Designing a nanobody against a Sphingomonadales acyl-CoA thioesterase

The starting design is a nanobody that lays its CDR3 loop along a strand of an acyl-CoA thioesterase from Sphingomonadales, reaching across to a neighbouring helix. All structures and binding verdicts here come from computed models, not from measurements.

Target sequence: MGHVNNSVYLRWVQDAVVDYWQSVAPKEAVARHLWVAMKHEITYLKPSFLQDVVVADVVAEKVEGARAFFTTVVKRGEEVVSEIRSCWCCLDATSLRPVRLARDIAARFVGD

Starting nanobody: QVQLQESGGGLVQPGGSLRLSCAASGDVFDITMMGWYRQAPGHQRELVAVKTRTGSAFYTESVKGRFTISRDNARKMVYLQMNSLKPEDTAVYYCNAEIQGPGPPTIRLGLYWGQGTQVTVSS

This is the structural model for those sequences.
Amino acid sequence: MGHVNNSVYLRWVQDAVVDYWQSVAPKEAVARHLWVAMKHEITYLKPSFLQDVVVADVVAEKVEGARAFFTTVVKRGEEVVSEIRSCWCCLDATSLRPVRLARDIAARFVGD
Amino acid sequence: QVQLQESGGGLVQPGGSLRLSCAASGDVFDITMMGWYRQAPGHQRELVAVKTRTGSAFYTESVKGRFTISRDNARKMVYLQMNSLKPEDTAVYYCNAEIQGPGPPTIRLGLYWGQGTQVTVSS
């Protein structure tokens, strides 16, 4: 009851990824693409509690074809409490089939 | 760094009203969710109300119809209007915020708490 629900970290990652994509991608690209989380691997290194001040840094590592890879490090102060590795798939919003991002758009997403 | 500061607590008679305020300061880009929790002595901290960025509000059953949560996104404030106060509402009230900071390509999401403000409803 006094613990942070571990599923909250997944909601954070999902929301942050979608928000980040929408903030850096052209509006046309946002309208034509749908992102689906394929896999999240969470490592719980230390317990965290409801009263804790925690910060999660979500970093886009790379885009390969239709897939994007993220690493999330959750910290309390300087202490790492969880790590999350995520794989997302980019779909065409109309056909719902996987689609490769254009290189210039992918570079915006990973900050290259 | 992000800080939350509450104000507006105090002593009030049963049936009275108080308005709690919480200000977010620091490296605040977007406040995705804000809420109020409370903790009475000997009890666990419990949710009172939460308001999402999209404007949805959720309240614990014991305060529905009496408490109203609101936000001022431009001023980075959240408020809790507490009406028809009862002795059972006596607690320390804590502001809680989920805050996204600036940082492309890095997205920073933080869960922050205020220091708490005492609300006492004397019987």

Numbering runs sequentially along each chain, not by an antibody scheme, and residues belong to the nanobody unless marked as the target's. Ile107, Leu109 and Leu111 form backbone hydrogen bonds with target Val58, Ala56 and Val54. Glu98 and Arg108 make salt bridges with target Arg11 and Asp57, while framework residues Tyr37, Arg45 and Trp113 cover target Leu50. Each mutant is made from, and compared with, the best design so far, called the incumbent.

1. What happens with Pro104 to His and Pro105 to Gly? The prolines rest against target Tyr20 and Gly111, respectively. The pair is predicted to be tolerated, with no real change, and the starting design stays. His104 finds no steady partner and Gly105 only grazes the target, suggesting that these proline contacts contribute little here.

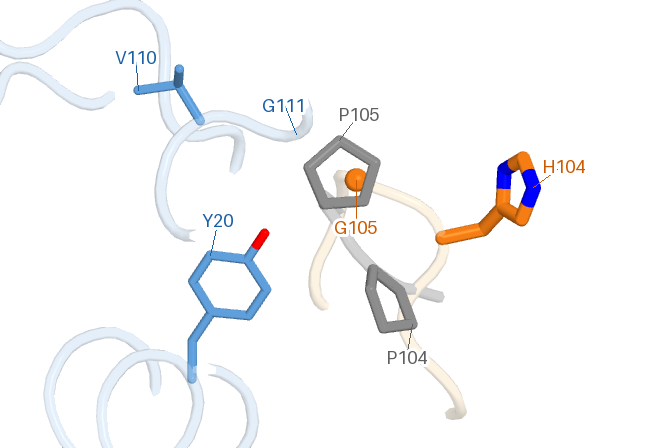
Pro104 to His and Pro105 to Gly near target Tyr20 and Gly111, with old side chains gray, new ones orange and target residues blue. These views use one predicted model apiece and draw its polar contacts as dashes; the description keeps to bonds found in a majority of the models.

2. How do Pro104 to Arg and Leu111 to Asn fare? Pro104 touches target Tyr20, and Leu111 lies against target Trp12 and Val54. This mutant is expected to be a far stronger binder and becomes the incumbent. Arg104 keeps the Tyr20 contact, adding a salt bridge to target Asp19 and a hydrogen bond to target Ser23. Gln100 also bonds to that aspartate, while Asn111 retains the backbone bond and Trp12 contact. The new polar network plausibly explains the gain, though neither substitution is tested alone.

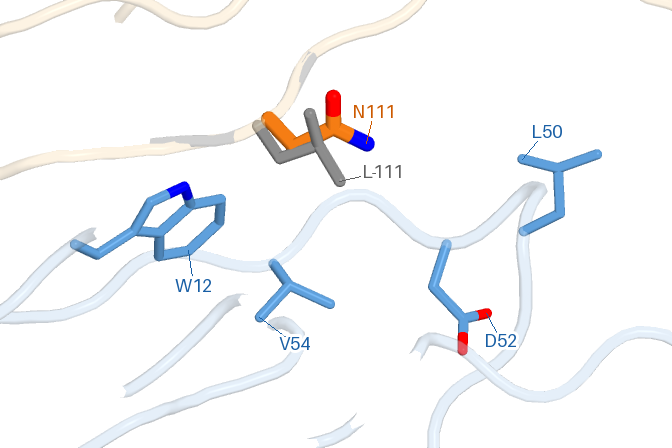
Leu111 to Asn beside target Trp12 and Val54.

3. What about Thr106 to Val, Arg108 to Lys, Gly110 to Ala and Asn111 to Asp? Thr106 and Arg108 both meet target Asp57, Gly110 skims the strand, and Asn111 touches target Trp12. The mutant underperforms badly in silico and is dropped. It cannot be placed reliably, so the cause is uncertain, although lysine may replace arginine's salt bridge poorly.

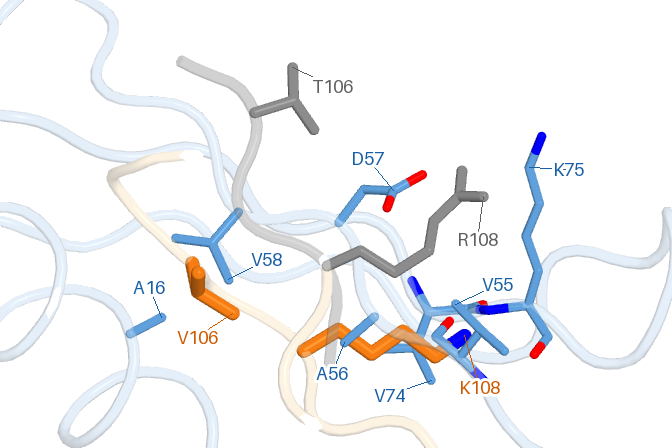
Thr106 to Val and Arg108 to Lys near target Val55 and Asp57, overlaid on the earlier pose.

4. What follows from Phe58 to Tyr and Pro105 to Gly? Phe58 has no steady contact, and Pro105 now leans on target Tyr20. The pair is predicted to be severely damaging and is discarded. No dependable binding arrangement emerges. Glycine may loosen the loop, but it was tolerated in the first mutant, so any such cost depends on context.

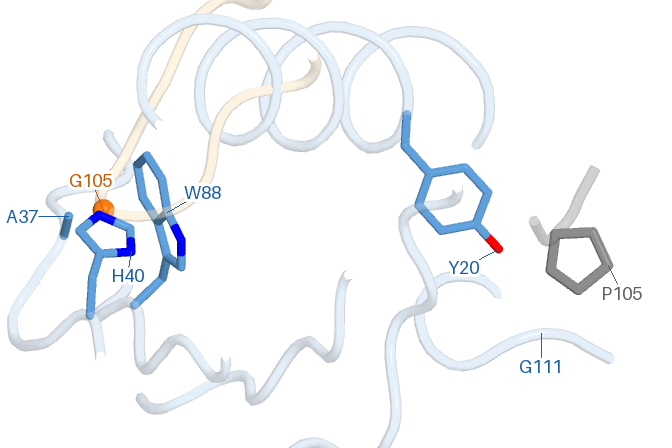
Pro105 to Gly near target Tyr20, overlaid on the earlier pose.

5. Do Arg53 to Lys and Thr106 to Ser matter? Arg53, in CDR2, brushes target Asp15, and Thr106 contacts target Asp57 and Val59. The result is a poorer predicted binder, so the incumbent stands. Lys53 gains a salt bridge to target Asp19, but Gln100 and Arg104 lose their bonds to it, and Ser106 keeps only the Val59 contact. The new bridge apparently fails to repay those losses.

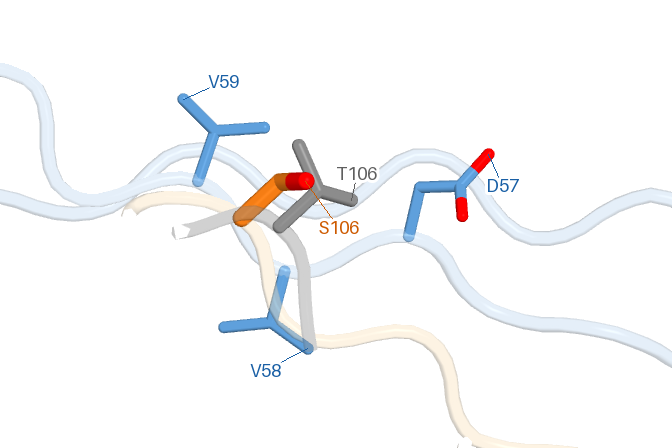
Thr106 to Ser beside target Asp57 and Val59.

6. And Gln100 to Thr with Thr106 to Val? Gln100 hydrogen-bonds to target Asp19, while Thr106 spans target Asp57 and Val59. A much weaker binder is expected, and neither substitution is kept. Thr100, probably too short, loses contact, and Val106 retains only Val59. Arg53 again offers a position from which to reach target Asp19, taking the salt bridge from Arg104 without evident benefit.

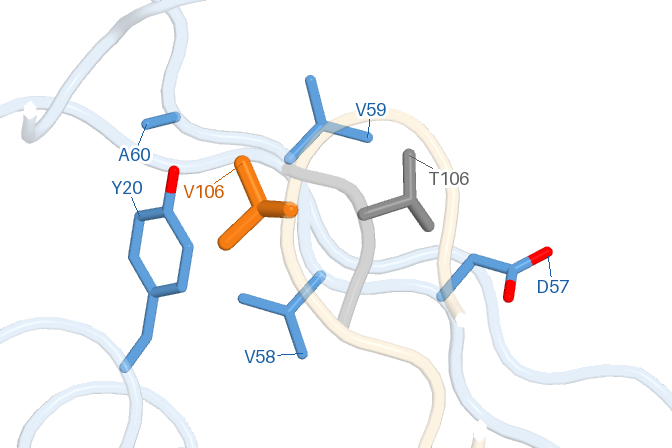
Thr106 to Val beside target Asp57 and Val59.

7. What comes of Leu109 to Asn, Gly110 to Leu, Asn111 to Asp and Tyr112 to Arg? This stretch adjoins target Trp12, Ala16 and Val53 through Ala56. The set is predicted to be highly damaging and is rejected. Its position on the target is unresolved, but more polar side chains may suit this greasy surface poorly.

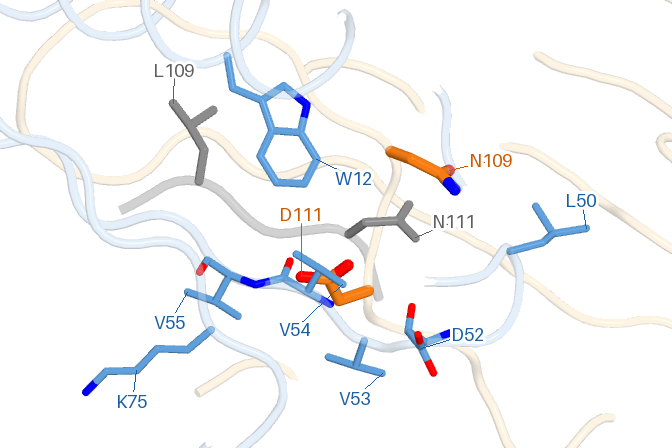
Leu109 to Asn and Asn111 to Asp near target Trp12 and Val54, overlaid on the earlier pose.

8. How does Pro105 to Gly combine with Gly110 to Glu? Pro105 meets target Tyr20, and Gly110 lies lightly against target Trp12, Val54 and Val55. The mutant falls away sharply in silico, underperforming the incumbent, which stays. With no trustworthy model of the complex, a floppier loop and a charge beside nonpolar residues are both possible causes.

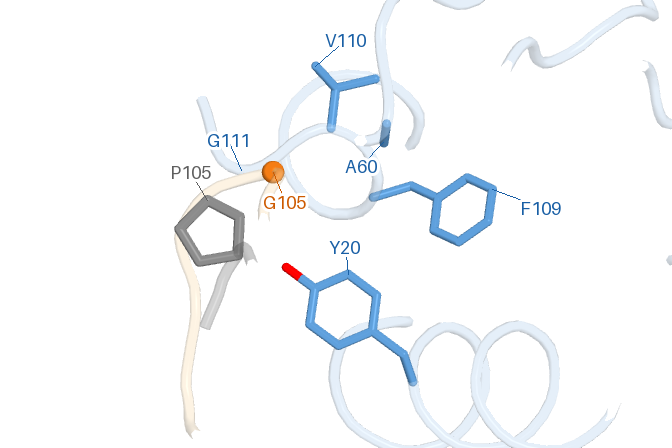
Pro105 to Gly near target Tyr20 and Val110.

9. What is the effect of Met33 to Ala and Arg104 to Pro? Met33, in CDR1, grazes target Arg11, while Arg104 engages target Asp19, Tyr20 and Ser23. This is a far poorer predicted binder and is set aside. Its docking is uncertain. Proline cannot make arginine's polar bonds, a likely cost, though losing methionine may also matter.

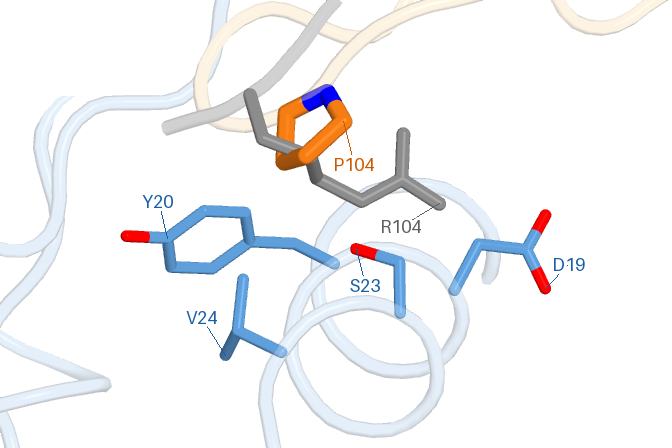
Arg104 to Pro beside target Asp19, Tyr20 and Ser23.

10. What about Arg53 to Gly, Arg104 to Tyr, Arg108 to Trp and Gly110 to His? The arginines meet target Asp15, Asp19 and Asp57, respectively, the first only faintly, and Gly110 borders the strand. The combination is predicted to be very damaging and goes no further. No convincing complex appears, perhaps because three positive charges disappear from an acidic site.

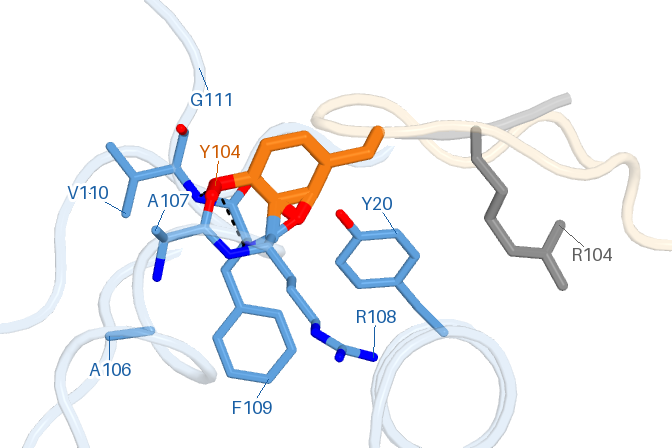
Arg104 to Tyr near target Tyr20 and Phe109.

11. Where do Ile107 to Val and Gly110 to Arg lead? Ile107 nestles against target Ala16 and Tyr20, while Gly110 has only glancing contacts. The mutant is expected to bind much more weakly and is not retained. The model cannot settle on a placement. Valine may underfill the space, or arginine may disturb the strand pairing.

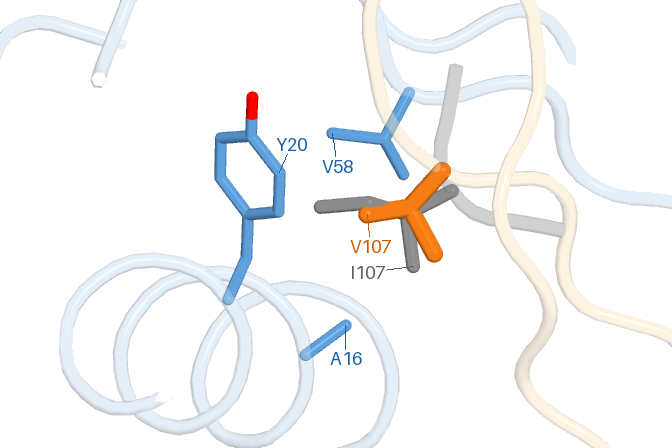
Ile107 to Val among target Ala16, Tyr20 and Val58.

12. How do Thr106 to Ser and Asn111 to Phe perform? Thr106 touches target Asp57 and Val59, and Asn111 sits against target Trp12. They underperform by a wide margin in silico, leaving the incumbent in place. There is no reliable geometry to inspect, but phenylalanine may be too bulky where leucine and asparagine both fit.

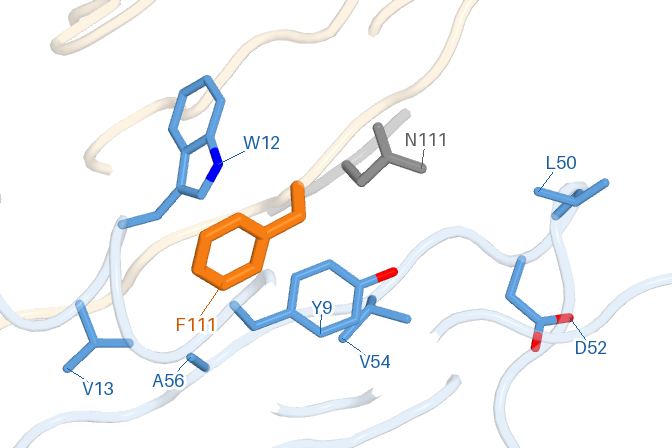
Asn111 to Phe near target Trp12, Leu50 and Val54.

13. And Thr106 to Ser with Gly110 to Glu? Both positions flank the target strand, Thr106 at Asp57 and Val59 and Gly110 loosely at Val54 and Val55. A far poorer predicted binder results and is discarded. The binding mode is unclear. Each substitution has already appeared in an unfavorable mutant, but their effects cannot be separated.

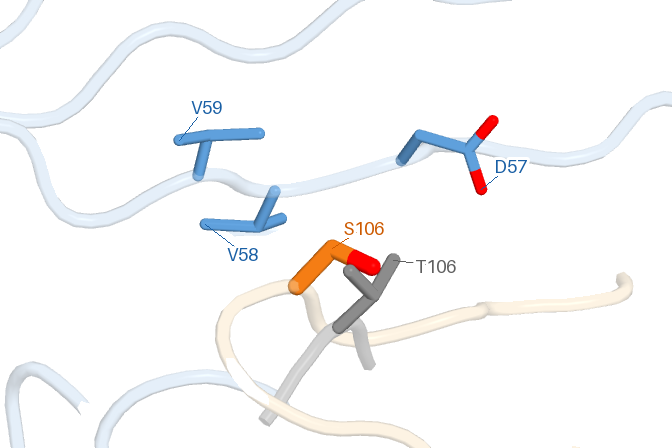
Thr106 to Ser alongside target Asp57, Val58 and Val59.

14. What do Leu109 to Asp and Tyr112 to Phe do? Leu109 contacts target Trp12 and Ala16, and Tyr112 covers target Val53 and Val55. The pair is predicted to be strongly damaging, so the incumbent remains. No credible fit emerges. Burying a carboxylate in a nonpolar patch seems a likelier cause than removing a hydroxyl.

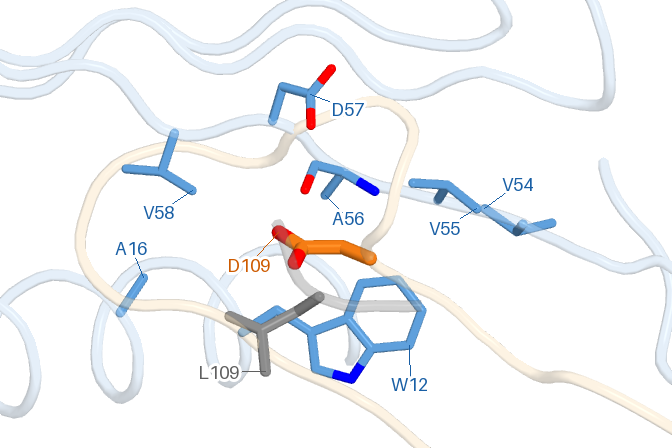
Leu109 to Asp near target Trp12 and Ala16, overlaid on the earlier pose.

15. What happens with Thr54 to Tyr, Glu98 to Leu, Ile107 to Met and Gly110 to Leu? Thr54 has no steady partner, Glu98 bonds to target Arg11 and Trp12, Ile107 touches target Ala16 and Tyr20, and Gly110 skims the strand. This mutant outperforms the incumbent in silico and replaces it. The nanobody shifts, with Tyr54 meeting target Asp19 and Gln22, and Met107 adding contact with target Val58. Leu98 lies against target Trp12, while Leu110 remains peripheral. Thr32 and Met33 join the target helix, as Leu109 leaves it and Arg104 loses its salt bridge. Broader helix coverage may outweigh the lost polar bonds, but no single substitution can be credited.

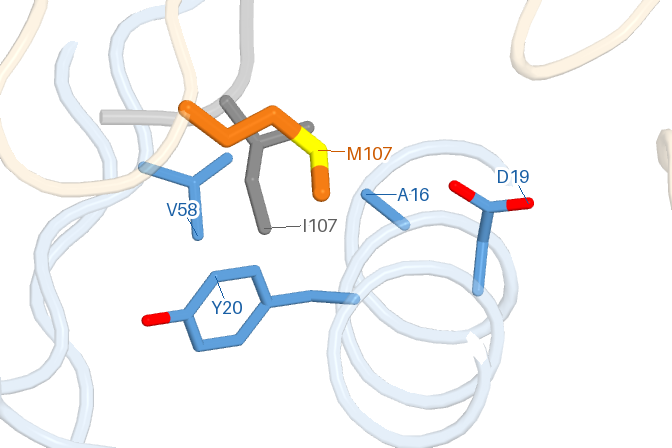
Ile107 to Met among target Ala16, Tyr20 and Val58.

16. How do Met33 to Ala and Arg53 to Lys fare? Met33 now covers target Trp12, Asp15 and Ala16, and Arg53 forms a salt bridge with target Asp19. The mutant is expected to be a weaker binder and is dropped. Ala33 keeps only the Asp15 contact, and Lys53 scarcely reaches Asp19. Shortening both side chains probably costs more than Thr32's new hydrogen bond to target Asp19 returns.

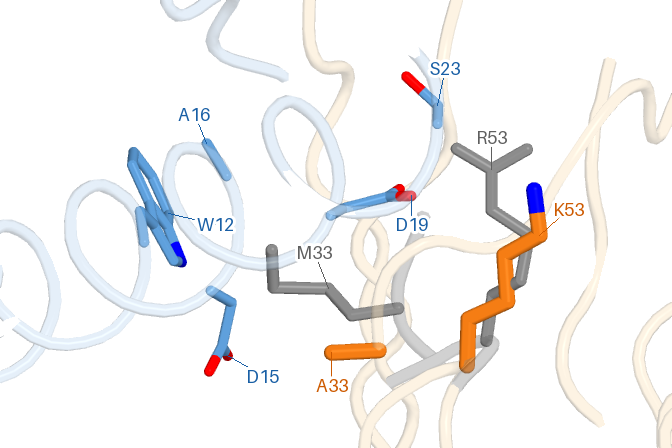
Met33 to Ala and Arg53 to Lys facing target Trp12, Asp15, Ala16 and Asp19.

17. What about Arg53 to Lys, Tyr54 to His, Thr106 to Ser and Leu110 to Glu? Arg53 and Tyr54 share target Asp19, Thr106 touches target Val59, and Leu110 brushes target Val54 and Val55. The set is predicted to be heavily damaging and is not kept. Lys53 preserves the salt bridge, His54 hydrogen-bonds to target Asp19 and Gln22, and Glu110 meets target Val55. Ser106 loses target Val59 and Met33 loses target Ala16, but these modest changes do not explain so large a decline.

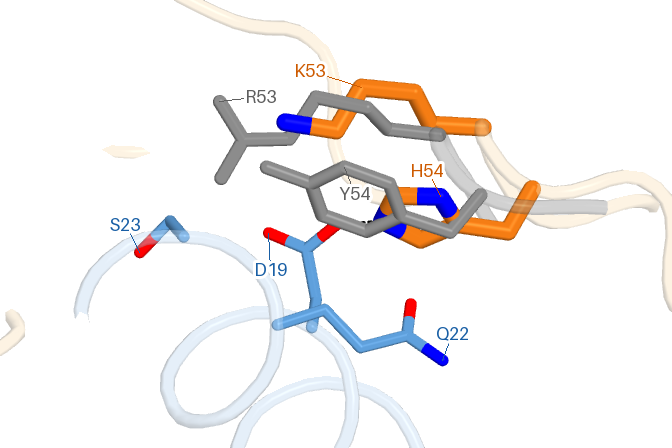
Arg53 to Lys and Tyr54 to His beside target Asp19 and Gln22.

The best design is mutant 15, which also carries both substitutions from mutant 2. It is a far better predicted binder than the start, although its modelled interface is only moderately confident.

Final nanobody: QVQLQESGGGLVQPGGSLRLSCAASGDVFDITMMGWYRQAPGHQRELVAVKTRYGSAFYTESVKGRFTISRDNARKMVYLQMNSLKPEDTAVYYCNALIQGPGRPTMRLLNYWGQGTQVTVSS

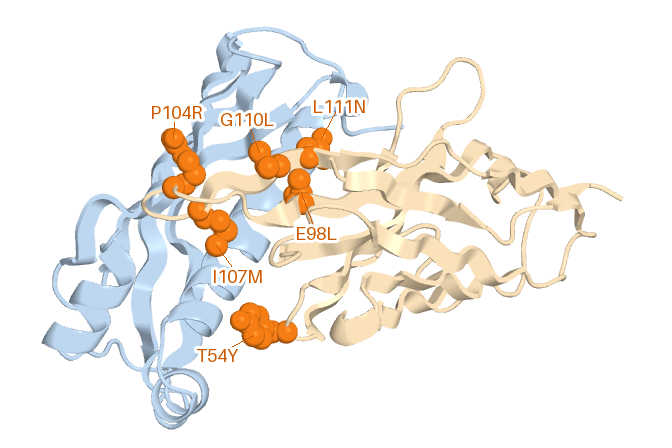
The final complex, with the target pale blue, the nanobody pale orange and side chains that differ from the start as orange spheres.

For this target, the predictions favor a CDR3 whose backbone at positions 107, 109 and 111 pairs with target Val58, Ala56 and Val54. Around that pairing, they favor nonpolar side chains: Met33 and Leu98 against target Trp12, Met107 against target Ala16 and Tyr20, Leu109 over target Ala56, and framework Tyr37 and Trp113 over target Leu50. The acidic sites suit arginine, with Arg108 at target Asp57 and, depending on the pose, Arg104 or Arg53 at target Asp19, where Tyr54 adds cover. Thr106 and the compact Asn111 appear worth keeping.

The predictions disfavor polar replacements at 109, charge at 110, aspartate or phenylalanine at 111, and trimming Met33 or Thr106. Because every substitution comes with others, these are patterns rather than isolated effects.